# Reading a minibinder's interface with an FHA domain

The starting design is a 92-residue helical minibinder that lays its second helix across the strands of an FHA domain-containing protein from Acidobacteriota.

Target: MPVDTTEQSPLPSPRDTGKSEPLKLPVGRRLSLAVLDGPDAGMVYRIEKPRISIGRASADLTLNDTEASRLHAAIEVRDQLIMLNDLGSTNGTLIGGEKILGATEIGDKAEFQVGATTLMLIVTEDG

Starting binder: QNIKELLKAIKSRMSKKEFREFQRLFYIFAAKFIGDSEDYKQELKELIKLLKKLEKPVREEMYKYMENYFKGYKNDPKFRKILEEFRKVIRQ

The predicted pose of the binder on its target:
């Protein structure tokens, strides 16, 4: 079985030369990150700008997690498209226990790991 | 502050699966309630359902955790009604 049975290649992706959406928070929705595990468990952080960094030092979401890199990961929001990217961290950024290899779309209730910290994305409608 | 101790106490009295389900329900509820979303009621119903399955001391720890977590909302009428509903379940 070929390893590159890329499942019949993915559907046409927006990586053509067309323009991706600009960095912009979605209208009518709120985005938050909840910390489920790690030294900061219990924290709920509201995403208030369309790009935030996550890490141990000088990040928008700063973790008390010694296993996280200083600037570990970023979330970039383009309206309804929410991307998670690793910023060259030592231990990688994990979804489902596997390191992401490039910018990766995440959705409501997606869980990912940075260092010893597990975070969950929460997407809610504005009331 | 006591809130980390309360969370540890709750964790120690549940299975891993139960604790993660509590966390998902609670933090989604919190995000919706703080964000003035009207759809927090689904998570609230599930939290109450989970609470009913637990022994009384664990129910009391969950109540204290919620009260502490939302200490800035202690005078909010919507939050007060939620606390009353939890209190009724604790007494059963």
């Amino acid at each position: 079985m070929p390893v590159d049975t890329t499942e019949q290649s993915p559907l046409p992706s927006p990586r053509d030369t067309g323009k991706s959406e600009p960095l912009k928070l979605p209208v009518g929705r709120r985005l938050s990150l909840a910390v489920l595990d790690g030294p900061d468990a219990g924290m709920v952080y509201r995403i208030e700008k369309p790009r935030i960094s996550i890490g141990r030092a000088s990040a928008d979401l700063t973790l008390n997690d010694t296993e996280a890199s200083r600037l570990h990961a970023a979330i970039e929001v383009r309206d309804q498209l929410i991307m998670l990217n690793d910023l060259g961290s030592t231990n990688g950024t994990l979804i489902g226990g596997e390191k992401i290899l490039g910018a990766t779309e995440i959705g409501d209730k997606a869980e990912f790991q940075v260092g010893a910290t597990t975070l969950m994305l929460i997407v809610t409608e504005d009331g | 502050q006591n809130i980390k101790e309360l969370l540890k106490a709750i964790k120690s009295r549940m299975s891993k699966k139960e604790f993660r389900e509590f966390q998902r329900l609670f933090y989604i509820f919190a995000a919706k309630f703080i964000g003035d979303s009207e759809d927090y009621k689904q998570e609230l119903k599930e939290l109450i359902k989970l609470l009913k399955k637990l022994e009384k001391p664990v129910r009391e720890e969950m109540y204290k955790y919620m009260e502490n977590y939302f200490k800035g909302y202690k005078n909010d009428p919507k939050f007060r009604k939620i606390l009353e509903e939890f209190r009724k379940v604790i007494r059963q």

Binder Y27, I28 and A31 cover a largely nonpolar target surface including A34, L36, V44, M120 and I122, while binder R20 and R24 pair with target E111. All structures and binding effects here are predictions from computer models, not measurements.

Each variant is compared with the reference, the best design so far. Swap positions always refer to the binder.

## G to E at position 35

Problem: Binder G35, in helix 2, only grazes target R30. What does glutamate do here?

Solution: The swap is predicted to be helpful, and this variant becomes the reference. E35 packs against target R30 and T124 and forms salt bridges with R30 and R46. Its negative charge probably suits this basic patch.

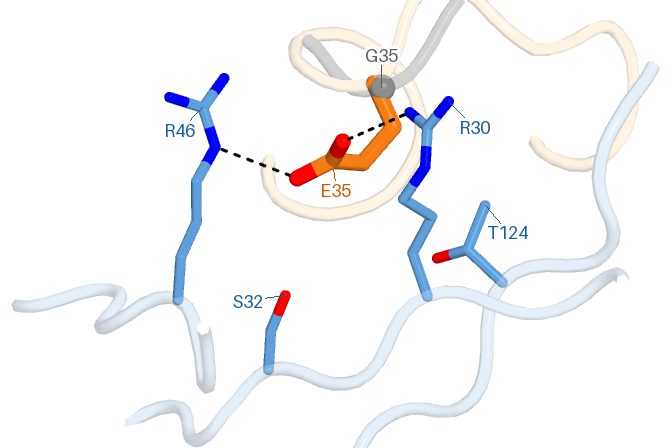
G to E at position 35 near target R30 and R46, with the old side chain gray, the new one orange and target residues blue. The close-ups each come from a single predicted structure, whose polar contacts are dashed; the discussion ignores those that don't recur across predictions.

## I to E at position 34

Problem: The backbone of binder I34 hydrogen-bonds to target R46. How does an acid fare here?

Solution: It is predicted to be very harmful. E34 merely brushes target R30, and the binder's hydrogen bonds to target R46 and E125 vanish. Isoleucine may help position the end of helix 2.

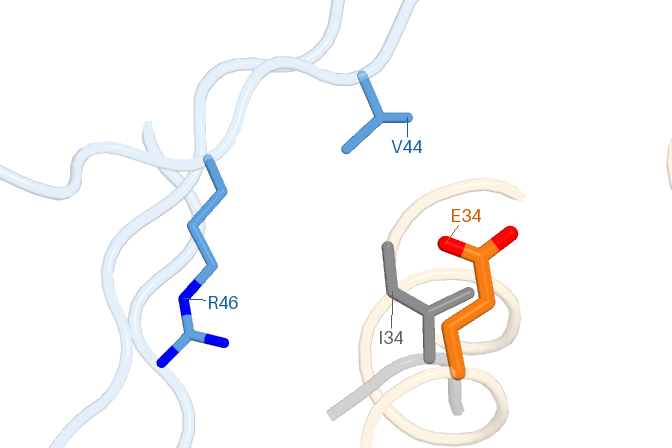
I to E at position 34, with target V44 and R46.

## E to A at position 35

Problem: Binder E35 pairs with target R30 and R46. What follows from trimming it to alanine?

Solution: Trimming is predicted to be harmful. A35 hardly reaches target R30 or T124 and cannot form salt bridges, supporting a role for the charge.

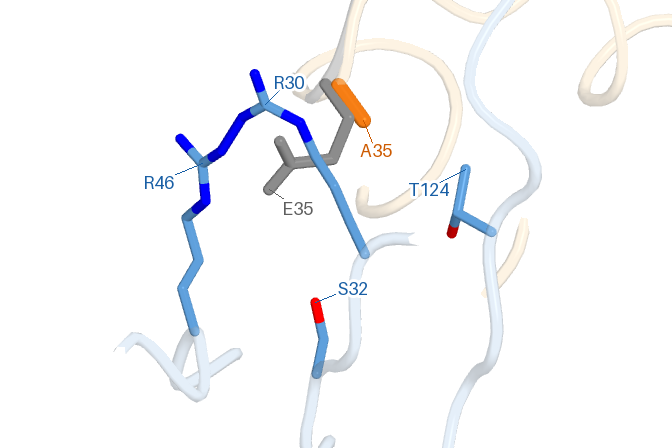
E to A at position 35, with target R30, R46 and T124.

## Q to L at position 23

Problem: Binder Q23, in helix 2, hydrogen-bonds to the backbone of target L36. Can leucine substitute?

Solution: This swap is predicted to be strongly harmful. L23 packs against target L36 and A41, but that apparently cannot replace the amide's hydrogen bond.

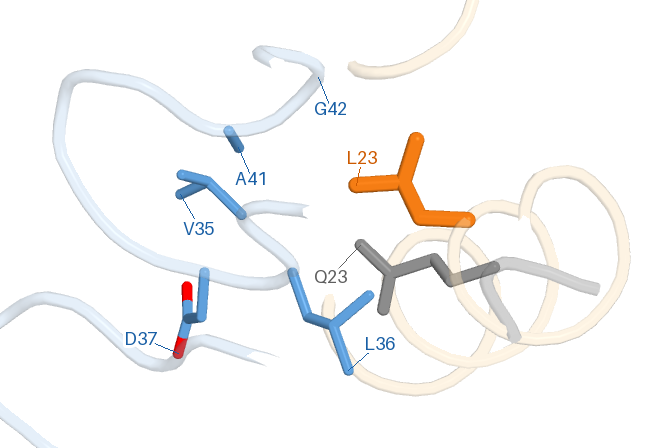
Q to L at position 23, with target L36 and A41.

## R to M at position 24, A to D at 31, E to I at 35, S to T at 37

Problem: Binder R24 pairs with target E111, A31 rests on I122, E35 pairs with R30 and R46, and S37 bonds to E125's backbone. What do these swaps do together?

Solution: The set is predicted to be very harmful. Binder M24 and I35 offer packing without salt bridges, and T37 loses contact. D31 hydrogen-bonds to target S32 but brings charge against nonpolar V44 and I122. Any of these could contribute.

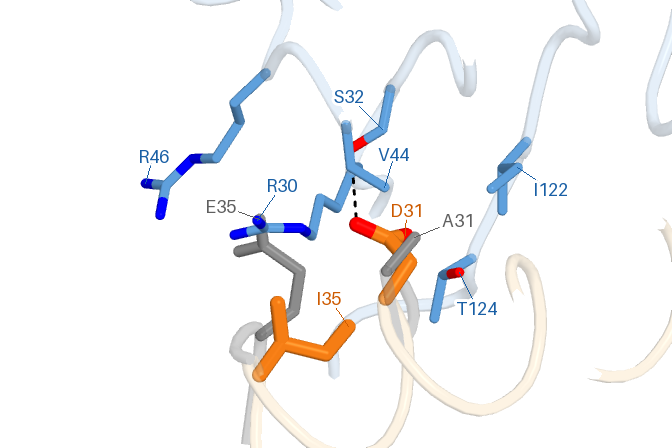
A to D at position 31 and E to I at 35, with target R30, S32, R46 and I122.

## I to L at position 28

Problem: Binder I28 nestles against target K109, M120 and I122. Does its isomer behave alike?

Solution: Leucine is predicted to be highly harmful. It holds only target I122, and binder K32 and E35 leave target T124. Isoleucine's branching probably fits this surface better.

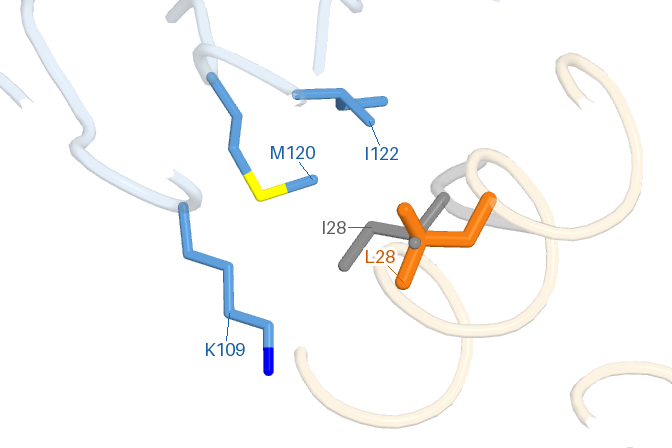
I to L at position 28, with target K109, M120 and I122.

## R to Y at position 24, Y to H at 27, I to K at 34, E to R at 35

Problem: Binder R24 pairs with target E111, Y27 covers L36 and G42, I34's backbone bonds to R46, and E35 pairs with R30 and R46. How does this variant fare?

Solution: It is predicted to be severely harmful, and the binder has no reliable placement. Positive charges near the target's arginines are one possible cause.

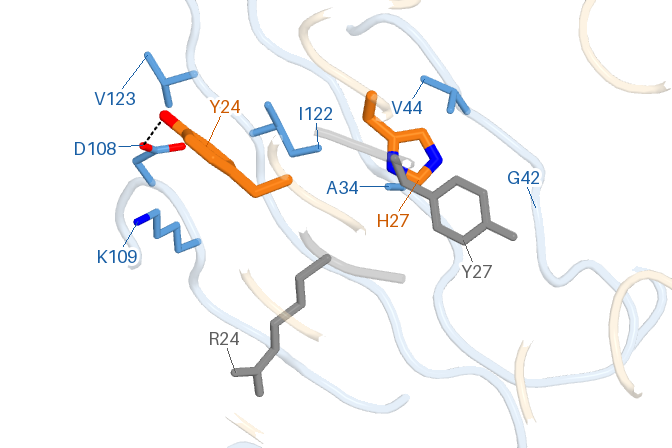
Y to H at position 27 and R to Y at 24, with target A34, G42, V44 and K109.

## Q to L at position 23, I to N at 28, F to M at 29, E to A at 35

Problem: Binder Q23 bonds to target L36, I28 contacts K109, M120 and I122, and E35 pairs with R30 and R46. Binder F29 has no lasting contact. What happens?

Solution: The combination is predicted to be very harmful, leaving the binding position uncertain. The swaps at 23 and 35 each hurt alone, so both are plausible contributors.

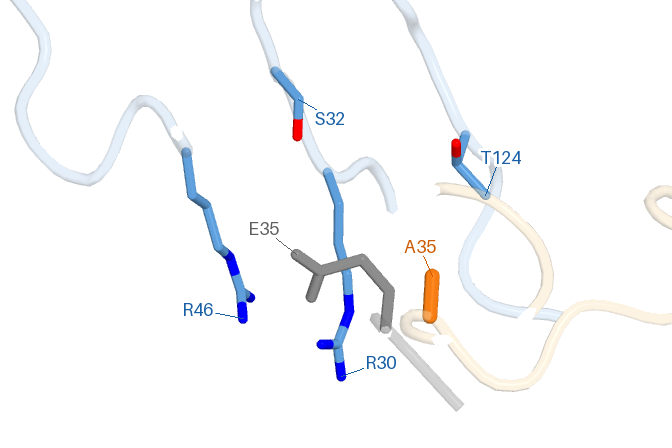
E to A at position 35, with target R30 and R46.

## I to Q at position 28, D to S at 39, L to Y at 50, L to I at 54

Problem: Binder I28 lies against target K109, M120 and I122, and loop residue D39 bonds to E125's backbone. Binder L50 and L54 make no stable target contact. What is the effect?

Solution: These swaps are predicted to be harmful. Binder Q28 and S39 only skim the target, A31 leaves target I122, and Y50 and I54 stay uninvolved. Thinner nonpolar packing may be responsible.

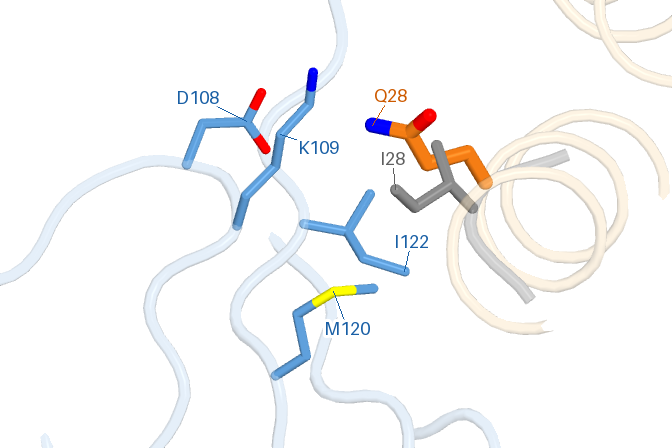
I to Q at position 28, with target K109, M120 and I122.

## I to D at position 34

Problem: Binder I34 meets target R46 through its backbone. How does aspartate compare?

Solution: Aspartate is predicted to be very harmful. D34 makes no lasting contact, the binder shifts, and its bonds to target E125 disappear. As with glutamate, the end of the helix may be disturbed.

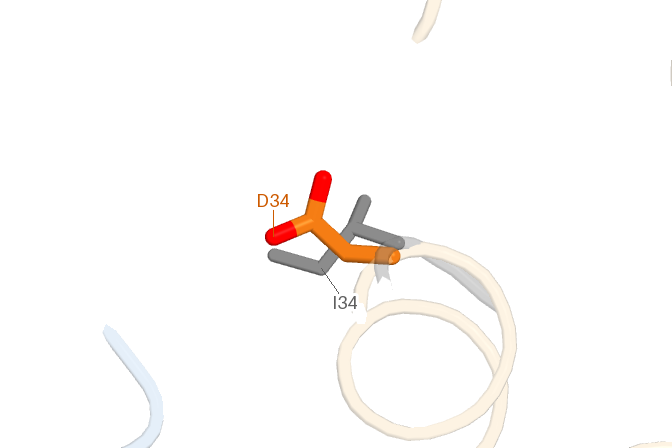
I to D at position 34, with the old binder overlaid on the new pose and no target residue close enough to draw.

## R to Q at position 24, I to H at 28, A to I at 31, E to D at 43

Problem: Binder R24 and E43 pair with target E111 and K109, respectively, while binder I28 and A31 share target I122. What does this set do?

Solution: It is predicted to be strongly harmful. Binder Q24 and H28 hydrogen-bond to target E111 and D108, I31 adds target V44, and D43 loses contact. These gains seemingly cannot offset the lost salt bridges and altered packing.

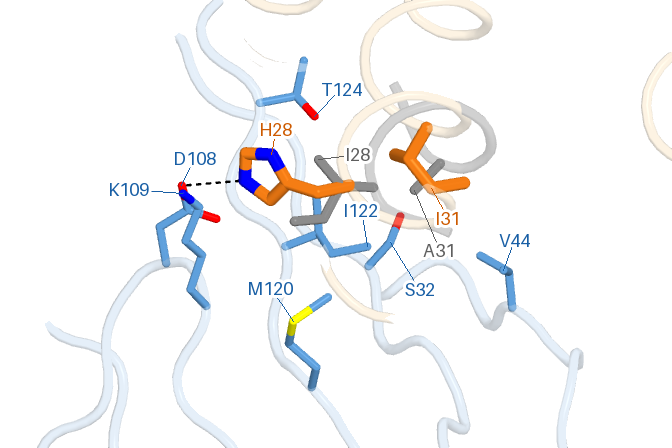
I to H at position 28 and A to I at 31, with target V44, D108, K109 and I122.

## K to R at position 16, E to D at 21, D to G at 36, E to D at 46

Problem: None of these binder residues steadily touches the target. Do the swaps matter?

Solution: Together they are predicted to be helpful, and this variant becomes the reference. Contacts do not explain why: the new residues also stay off the target. Binder I34, S37 and D39 even lose their hydrogen bonds to target R46 and E125, so those appear dispensable and cannot alone explain the results at position 34.

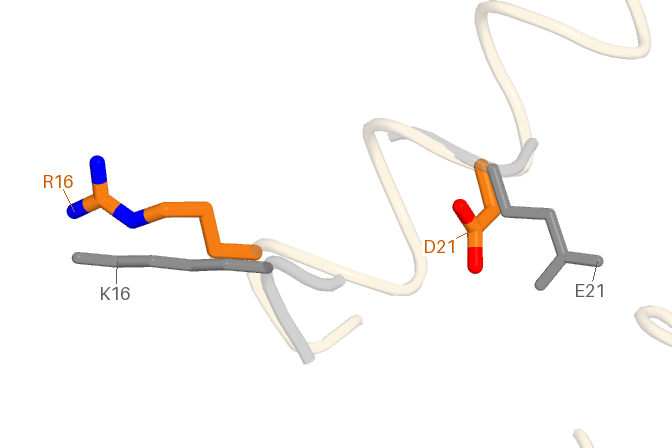
K to R at position 16 and E to D at 21, with no target residue close enough to draw.

## R to Y at position 24, A to E at 31, E to R at 35, D to S at 39

Problem: Binder R24 pairs with target E111, A31 rests on I122, E35 pairs with R30 and R46, and D39 grazes E125. What results?

Solution: The variant is predicted to be very harmful. The binder shifts, with Y24 bonding to target D108 and E31 to T124. Binder R35 sits near target R30, where repulsion probably adds to the cost of lost salt bridges.

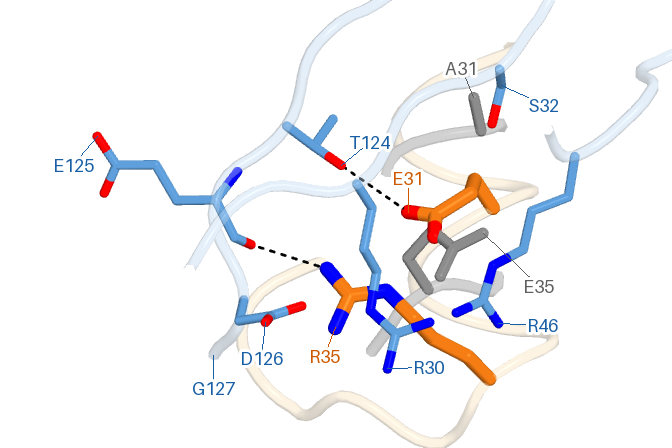
E to R at position 35 and A to E at 31, with target R30, R46, T124 and E125.

## K to A at position 32

Problem: Binder K32 leans on target T124. What does shortening it do?

Solution: Shortening is predicted to be highly harmful. A32 scarcely reaches target T124, suggesting that lysine's long hydrocarbon stem supplies useful packing.

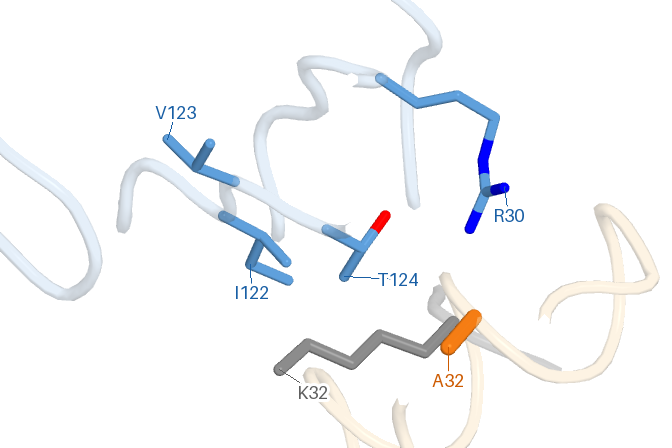
K to A at position 32, with target V123 and T124.

## K to E at position 81

Problem: Binder K81, in helix 5, has no lasting target contact. Does reversing its charge matter?

Solution: The reversal is predicted to be harmless, with about the same result, and the reference stays. Binder K4 loses its bond to target P39, but E81 remains off the interface, which likely explains the tolerance.

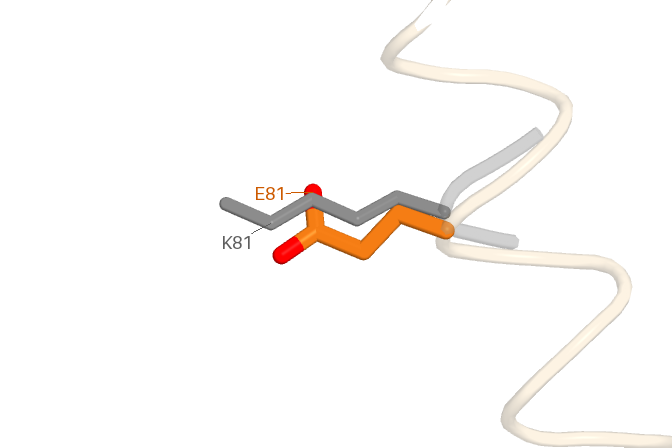
K to E at position 81, with no target residue close enough to draw.

## Y to F at position 27, K to S at 32, Y to Q at 65, Y to N at 69

Problem: Binder Y27 covers target A34, L36 and G42, and K32 contacts T124. From helix 4, binder Y65 grazes target G42 and Y69 bonds to its backbone. How do the swaps fare?

Solution: They are predicted to be severely harmful, and no dependable binding arrangement emerges. Stripping the tyrosines around target G42 may contribute, as may shortening binder K32.

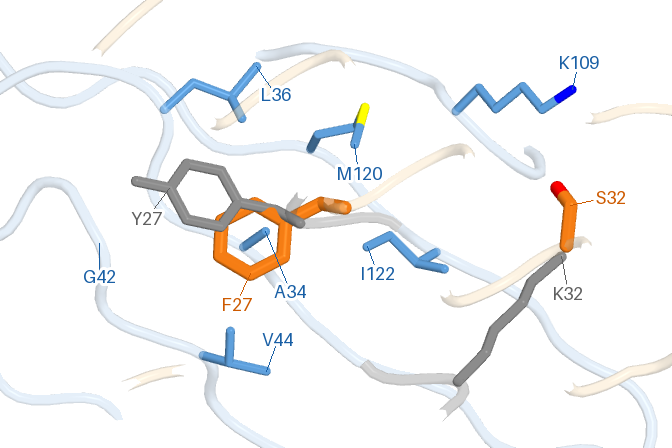
Y to F at position 27 and K to S at 32, with target A34, L36, G42 and I122.

## K to A at position 4, R to L at 24, A to E at 31, E to L at 35

Problem: Binder K4 bonds to target P39's backbone, R24 pairs with E111, A31 rests on I122, and E35 pairs with R30 and R46. What changes?

Solution: This set is predicted to be very harmful. The leucines pack but form no salt bridges. Binder E31 takes over target R46, yet I28 loses target M120 and I122, perhaps because the larger neighbor displaces it.

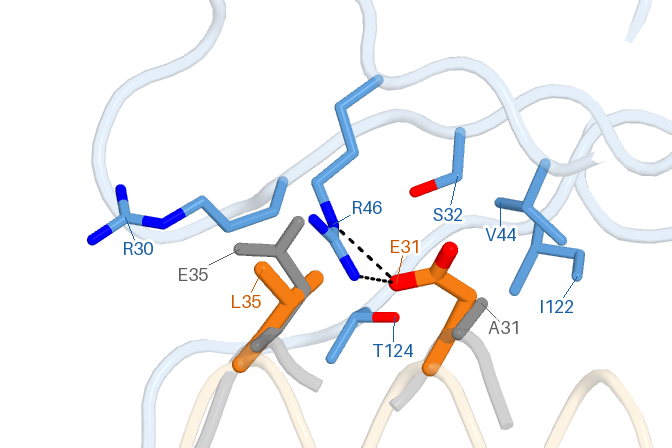
E to L at position 35 and A to E at 31, with target R30, R46 and I122.

## L to A at position 25, Y to F at 27, I to L at 28, K to R at 32

Problem: Binder Y27 covers target A34, L36 and G42, I28 contacts K109, M120 and I122, and K32 meets T124. Binder L25 has no stable contact. What is the outcome?

Solution: Together the swaps are predicted to be strongly harmful. Binder F27 trades target L36 for V44, and R32 pairs with target D108 but approaches positive K109. Binder L28 keeps isoleucine's partners this time, so any cost there may lie in finer fit.

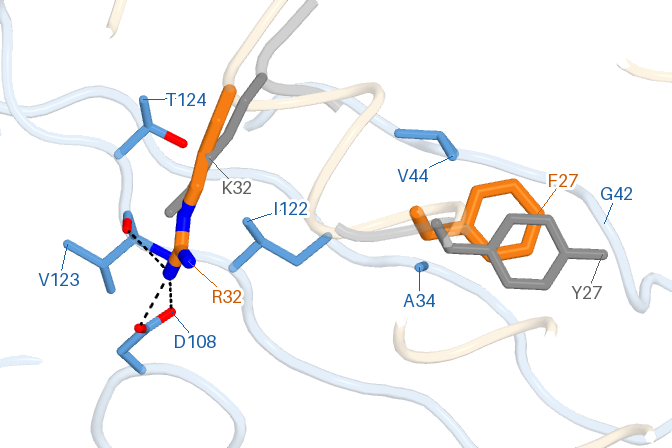
Y to F at position 27 and K to R at 32, with target A34, V44, D108 and T124.

## K to R at position 4, Y to W at 27, E to Q at 35, Y to A at 69

Problem: Binder K4 and Y69 bond to the backbones of target P39 and G42, respectively. Binder Y27 covers target A34, L36 and G42, and E35 pairs with R30 and R46. What follows?

Solution: The variant is predicted to be very harmful. Binder R4 and A69 lose contact, and W27 leaves target A34 and L36. Binder Q35 hydrogen-bonds to target R30, L31 and T124 but lacks charge. The cost is probably shared.

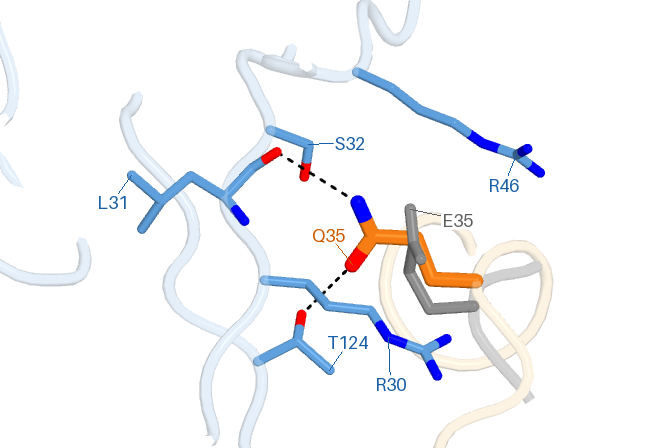
E to Q at position 35, with target R30, L31, R46 and T124.

## What this target wants

The best design carries G to E at position 35, K to R at 16, E to D at 21, D to G at 36 and E to D at 46. It is predicted to bind far better than the start, with a confidently modelled interface.

Final binder: QNIKELLKAIKSRMSRKEFRDFQRLFYIFAAKFIEGSEDYKQELKDLIKLLKKLEKPVREEMYKYMENYFKGYKNDPKFRKILEEFRKVIRQ

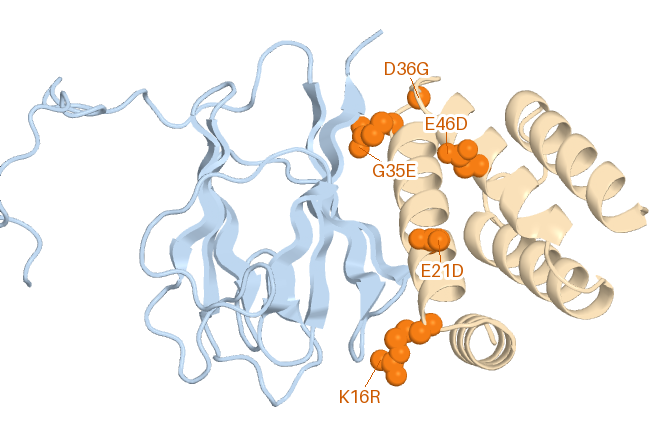
The final complex, with the target pale blue, the binder pale orange and side chains that differ from the start as orange spheres.

The predictions favor a nonpolar center on binder helix 2: isoleucine at 28 against target K109, M120 and I122, flanked by tyrosine at 27 and small alanine at 31. Around it they favor an acid at 35 for target R30 and R46, an amide at 23 for the L36 backbone, and long lysine at 32 for T124. Binder arginines at 20 and 24 meet target D37 and E111, and tyrosine at 69 bonds to target G42. Binder positions 24, 27, 31 and 69 change only alongside others, and 20 is untested, so their individual roles are less certain.

The predictions disfavor acids at binder position 34, removing or reversing the charge at 35, leucine at 23 or 28, and shortening 32. New contacts elsewhere do not appear to make up for disturbing this arrangement.